User: The target is a colicin/pyocin immunity protein from Gammaproteobacteria, and the binder is a nanobody.

Target sequence: MNIQDEFKFLVSELLAVPDEVRETEILERLDYLSPDPEYTDYIYHSDEFVNEDGNFDLERYTIKVFSYKPTEFGGR

Starting design: QVQLVESGGSLVQPGGSLRLSCAASGRTSGIDVMGWFRQAPGKEREFVAAIYRNRKLKNYADSAKGRFTLSRDNTKNTVYLQMNSLKPDDTAVYYCAAKFIYRSGGKRTSEMYWGQGTQVTVSS

The predicted pose of the binder on its target:
Amino acid sequence: MNIQDEFKFLVSELLAVPDEVRETEILERLDYLSPDPEYTDYIYHSDEFVNEDGNFDLERYTIKVFSYKPTEFGGR
Amino acid sequence: QVQLVESGGSLVQPGGSLRLSCAASGRTSGIDVMGWFRQAPGKEREFVAAIYRNRKLKNYADSAKGRFTLSRDNTKNTVYLQMNSLKPDDTAVYYCAAKFIYRSGGKRTSEMYWGQGTQVTVSS
């Protein structure tokens, strides 16, 4: 299974309001799959990826997460 | 410490419409998500629709898309489910749910509260 496909599937399931046990399982797996450590902020605390009709733009969100580049600290 | 009161469940003919209401009371300021689930006899409870508090985000199960519309009156902490083009397969007890999402000890956690349910029956 493609990593990004699994990520999208699990995010879709997360949006379907899982119970506490299932939510924990989903988030633990997503933590492993996601290159962006702040990926949940775009789901829970931001409308950046929410379309005007209220639907979550899963494709654009996934592209953003998997394009993540760690912040480079200044020179040594 | 939140109470959810559902109303609007009824008997309706195929093709008909119903509007379900769910009013939240108590400590409602912490609610992050409100939504609807349903359970038919002999089946597992399934997600129908949800709306995220103070945000535009809505999500619908595939079986509800195009037929059901979720809306919220934030001033009254009430959500509505408008159900159109009802089918016999929509027959179920419909439950309102509220989810609180918060961090505890650096981990994300949640709690869900449920209403008593309201019966929707689609039959000729």

How does the nanobody sit?

Model: All structures and outcomes here are predictions from a model, unverified by experiment. Numbering runs sequentially along each chain, without an antibody scheme.

The binder's framework residues F37 and F47 cover target V17. In CDR2, R55 forms a salt bridge with target D47, L57 rests against target V50 and F56, and K58 and N59 hydrogen-bond to the backbone of target G54 and L15, respectively. In CDR3, K99 and S110 engage target E23, I101 and R108 lie against target Y44, and M112 touches target V17.

User: What does R55T + R108L + E111S do?

Model: The combination is computed to be favorable and becomes the incumbent, the best design so far. R55 gives up its salt bridge and its bonds to the backbone of target I43, Y44 and S46, while T55 nestles against target Y44 and H45. L108 keeps touching target Y44 and replaces a hydrogen bond to target T40 with nonpolar contact. Position 111 only grazes target E20 either way. Compact side chains may suit the Y44 surface, though no mutation is isolated.

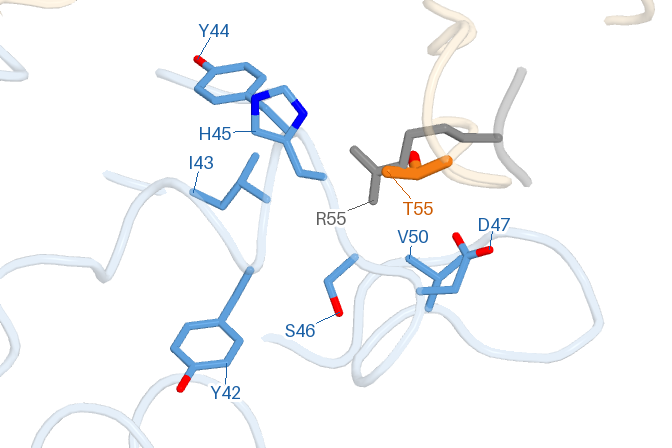
R55T near target Y44, H45 and D47, with the old side chain gray, the new one orange and target residues blue. Here and below, any dashes link polar atoms that lie close in one sampled model; some don't hold up in repeat predictions, and the text doesn't count them.

User: What about I101L, in CDR3?

Model: It is computed to be favorable and is kept. Both isomers lie against target Y44, but the binder's L108 now reaches target L27, and its R103 hydrogen-bonds to target T40. Moving the side-chain branch outward probably lets the loop settle better.

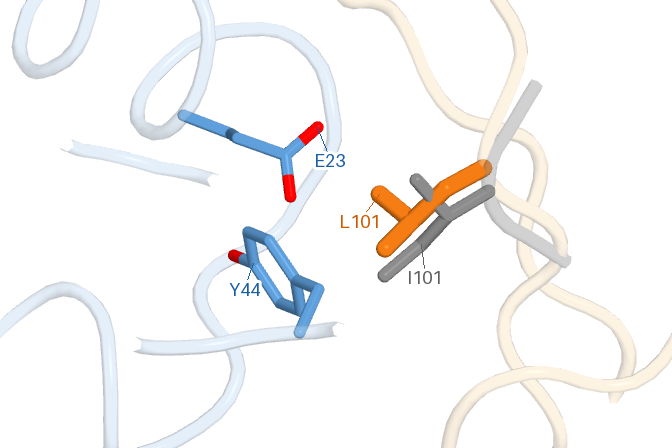
I101L beside target E23 and Y44.

User: And L57P + K99G?

Model: This pair is computed to be strongly unfavorable, so the incumbent stays. The model cannot place the design reliably, leaving its contacts unknown. L57 covered target V50 and F56, while K99 paired with target E23 and touched V17 and P18. Proline could distort CDR2, and glycine removes a complementary charge; either might be responsible.

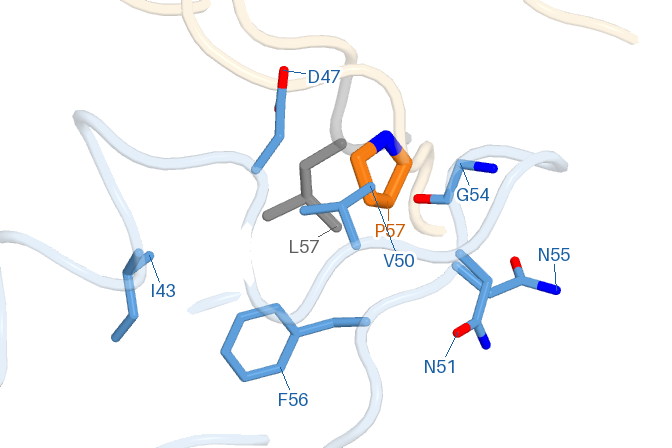
L57P near target V50 and F56, with the variant laid onto the earlier design's pose.

User: How does K56R + T109R fare?

Model: The prediction is favorable, and both mutations carry forward. In CDR2, R56 keeps lysine's contacts with target D47, adds a salt bridge to it, and bonds to the backbone of target V50 and N51. In CDR3, T109 hardly met the target, whereas R109 lies along target T24 and pairs with E28. Arginine's reach and charge plausibly suit these acidic surroundings, although the binder's L57 loses target V50 and its R103 loses target T40.

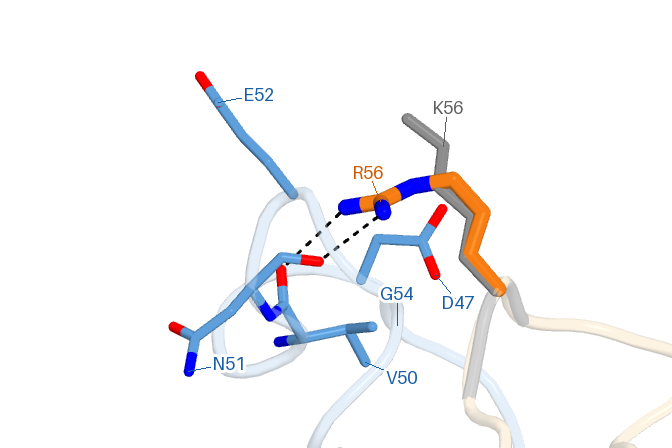
K56R beside target D47, V50 and N51.

User: What happens with R53M + M112L?

Model: Computed to be favorable, this becomes the incumbent. Position 53 has no stable target contact before or after. L112, like methionine, touches target V17 and E20 and bonds to E20 through its backbone. Elsewhere, the binder's V33 and K99 gain contact with target Y44, while its F47 and K99 leave target V17. The mutated residues' own contacts don't explain the gain.

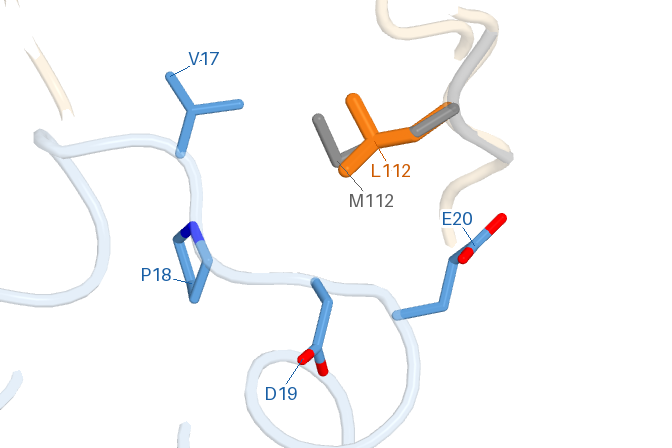
M112L beside target V17 and E20.

User: What about R56H + R103H?

Model: The pair is computed to be about neutral, and the incumbent stands. H56 still hydrogen-bonds to target D47 but lacks the salt bridge and the bonds to target V50 and N51. H103 loses only a glancing touch on target T40. The binder's L57 regains target V50, perhaps compensating, so arginine at 56 seems replaceable.

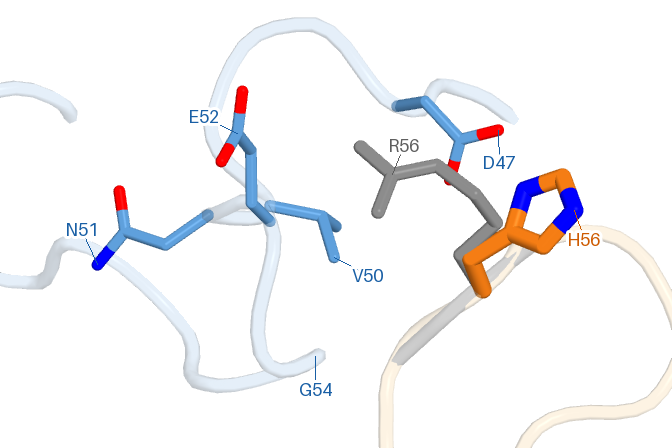
R56H beside target D47, V50 and N51.

User: And N54F + L101F?

Model: Together they are computed to be unfavorable and are dropped. F54 in CDR2 only brushes target Y44, much as asparagine did. F101 takes leucine's place against Y44, but the binder's V33 and K99 lose their contacts with that tyrosine. The larger ring may crowd its neighbors.

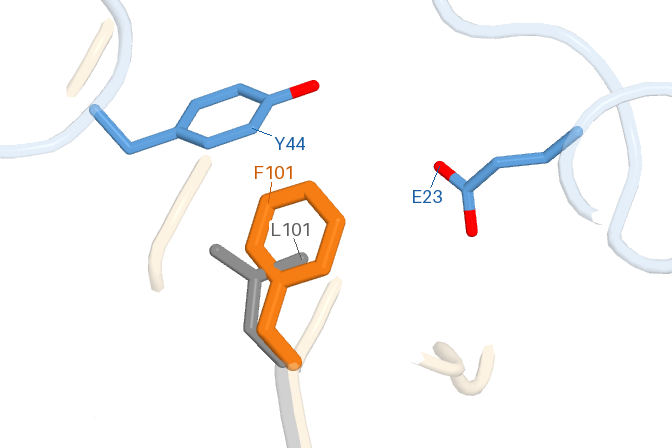
L101F beside target E23 and Y44.

User: How about T55G + R109K + L112Y?

Model: The computed result is strongly unfavorable, so the incumbent remains. G55 loses threonine's fit against target Y44, H45 and S46. R109 only skims the target in the incumbent, and K109 makes no lasting contact. Y112 bonds to target P18 and E23 but gives up target V17 and the backbone bond to E20. Its new polar contacts apparently cannot offset the combined losses.

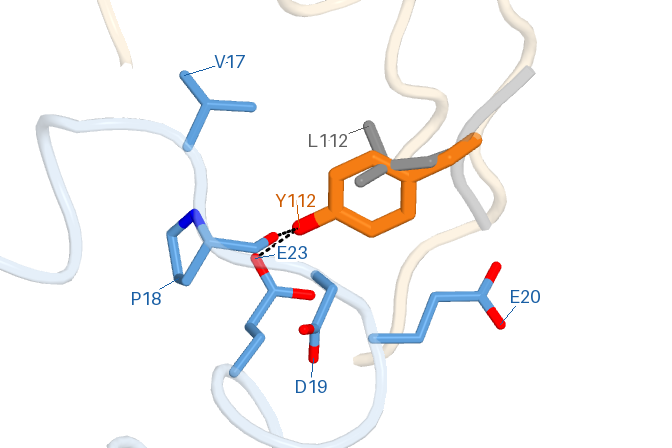
L112Y among target V17, P18, E20 and E23.

User: What does A50R do, at the base of CDR2?

Model: This mutation alone is computed to be strongly unfavorable and is discarded. Alanine just grazes target V17; arginine presses against it and bonds to the backbone of target L14. Meanwhile, the binder's F37 loses target V17, its F47 shifts from target A16 to V17, and its Y52 loses a hydrogen bond to the backbone of target L15. The space seems too tight for a long side chain.

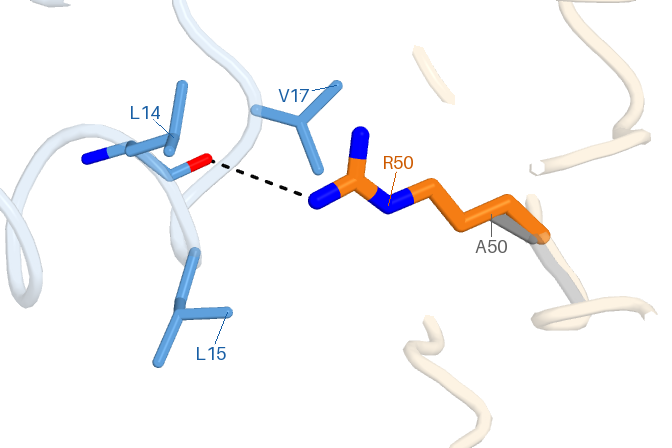
A50R near target L14, L15 and V17, with the old binder laid onto the new pose.

User: And A50Y + R56M?

Model: That too is computed to be strongly unfavorable and is not kept. Y50 meets target V17, and again the binder's F47 and Y52 lose target A16 and L15. M56 stays against target D47 without the salt bridge, and the backbone bond from binder K58 to target G54 disappears. The repeated losses suggest that bulk at 50 is a problem regardless of charge, though R56M may contribute.

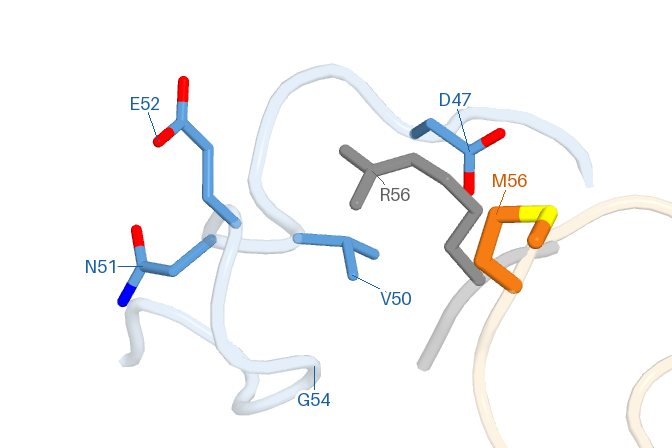
R56M beside target D47, V50 and N51.

User: What about N59I + S111H?

Model: Little change is computed, so the incumbent holds. I59 still touches target L15 but cannot make asparagine's hydrogen bond to its backbone. H111 gains a hydrogen bond to target E20, which serine hardly reached. These effects may cancel, or both may be small.

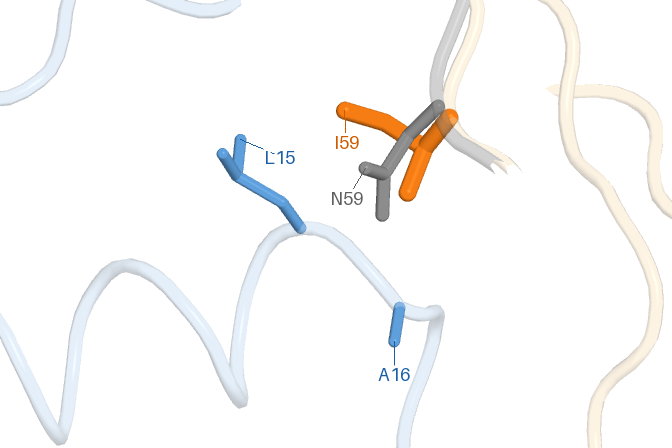
N59I beside target L15 and A16.

User: How does R56S + N59S + S110Y turn out?

Model: It is computed to be strongly unfavorable and is set aside. S56 keeps hydrogen bonds to target D47 but loses the salt bridge and target V50 and N51. S59 retains the bond to target L15 without the snug contact. Y110 trades serine's bonds with target E23 for bonds to the backbone of D19 and E20, and the binder's L112 loses its backbone bond to E20. Tyrosine may displace CDR3, but the serines could also matter.

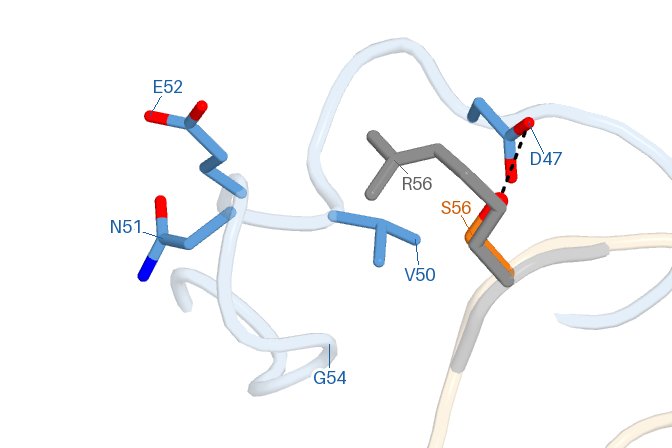
R56S beside target D47, V50 and N51.

User: And V33L + R56H + S111H?

Model: This design is computed to be unfavorable, leaving the incumbent in place. In CDR1, L33 touches target V17 instead of Y44, and the binder's K99 loses its bond to Y44. H56 again gives up the salt bridge to target D47, and H111 bonds to target E20. Both histidines appeared in neutral designs, making V33L the likeliest cause.

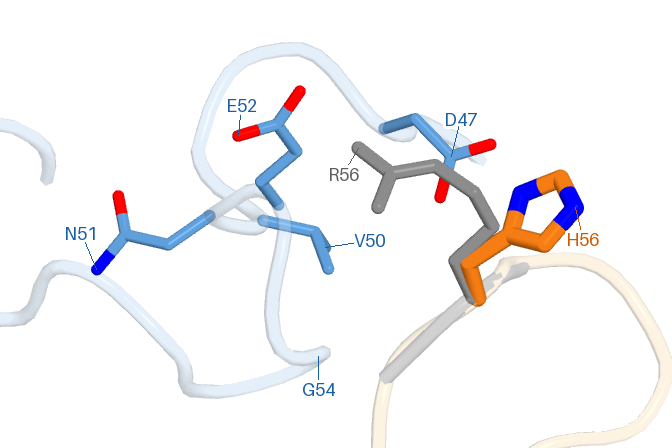
R56H near target D47, V50 and N51.

User: What does K58T + L108Y + L112M give?

Model: An unfavorable result is computed, and nothing carries forward. T58 preserves the backbone bond to target G54. Y108 hydrogen-bonds to target T40 but loses leucine's contact with Y44, and M112 lies less closely against target E20. The binder's V33 and K99 also leave target Y44, so a looser hold on that ring may explain the decline.

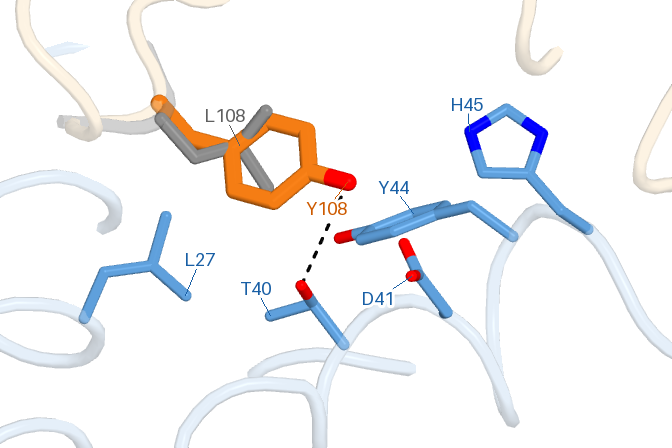
L108Y among target L27, T40 and Y44.

User: What about R103N?

Model: It is computed to be essentially neutral, and the incumbent is retained. Arginine only brushes target T40, and asparagine has no persistent contact, so this CDR3 position seems to contribute little.

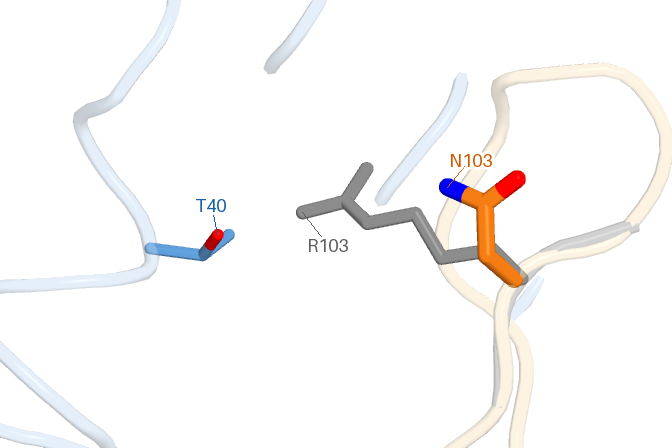
R103N near target T40.

User: And N54Y + T55A + L112F?

Model: These are computed to be unfavorable and are not adopted. Y54 gains firmer contact with target H45, and F112 keeps leucine's contacts with target V17 and E20. A55, however, only skims the target Y44 and S46 surface that threonine filled. Shrinking position 55 may be costly, though the aromatic rings could share the blame.

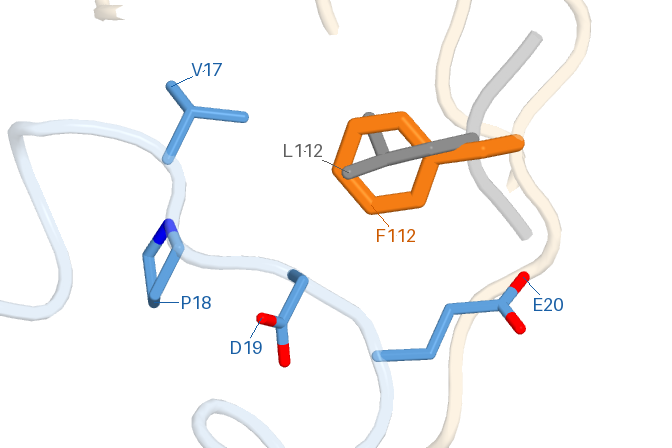
L112F beside target V17 and E20.

User: How does V33Y + L112M fare?

Model: The pair is computed to be strongly unfavorable, so the incumbent stays. Y33 spans target V17 and Y44 and bonds to E23, yet the binder's K99 loses its bond to Y44. M112 keeps leucine's contacts. As with V33L, a larger residue at 33 may intrude on K99, although L112M also undoes part of an earlier favorable pair.

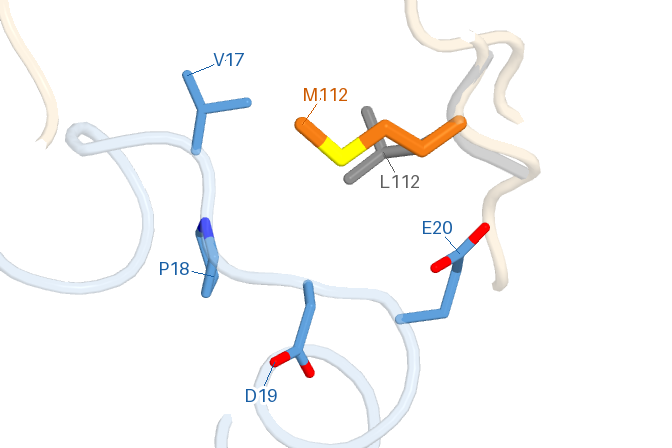
L112M near target V17 and E20.

User: Which design is best overall?

Model: The incumbent, carrying R53M + R55T + K56R + I101L + R108L + T109R + E111S + M112L. It is computed to be far more favorable than the start, with a confidently predicted interface.

Final design: QVQLVESGGSLVQPGGSLRLSCAASGRTSGIDVMGWFRQAPGKEREFVAAIYMNTRLKNYADSAKGRFTLSRDNTKNTVYLQMNSLKPDDTAVYYCAAKFLYRSGGKLRSSLYWGQGTQVTVSS

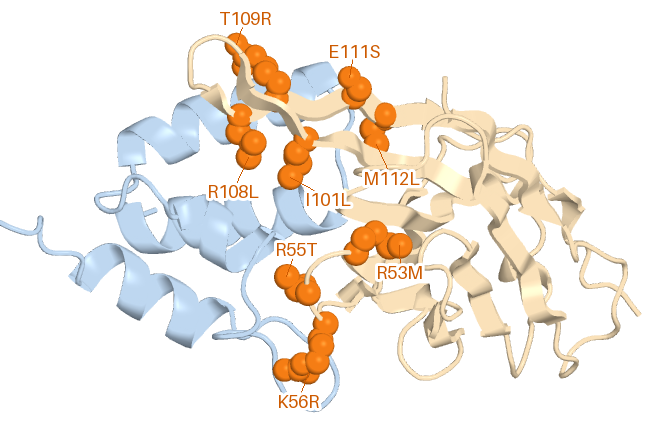
The final complex, with the target pale blue, the binder pale orange and side chains that differ from the start as orange spheres.

User: What does this target want from a binder?

Model: The predictions favor surrounding target Y44 with modest side chains: the binder's V33, T55, L101 and L108, alongside Y52. At target L15 to V17, they favor the binder's F37, F47 and L112 for nonpolar contact, Y52 and N59 for hydrogen bonds, and a small alanine at 50.

The acidic sites suit positive or hydrogen-bonding partners: binder K99 and S110 for target E23, and binder R56 for target D47, where histidine seems tolerated. Binder L57 covers target F56, and K58 bonds to target G54 through its backbone. Binder positions 103 and 111 appear permissive.

The clearest thing to avoid is bulk at binder position 50. With less certainty, since these mutations came in combinations, the predictions disfavor enlarging 33, placing aromatics at 54, 101, 108, 110 or 112, shrinking 55, and pairing proline at 57 with glycine at 99. They favor preserving the fit around target Y44 and V17 over adding hydrogen bonds that disturb it.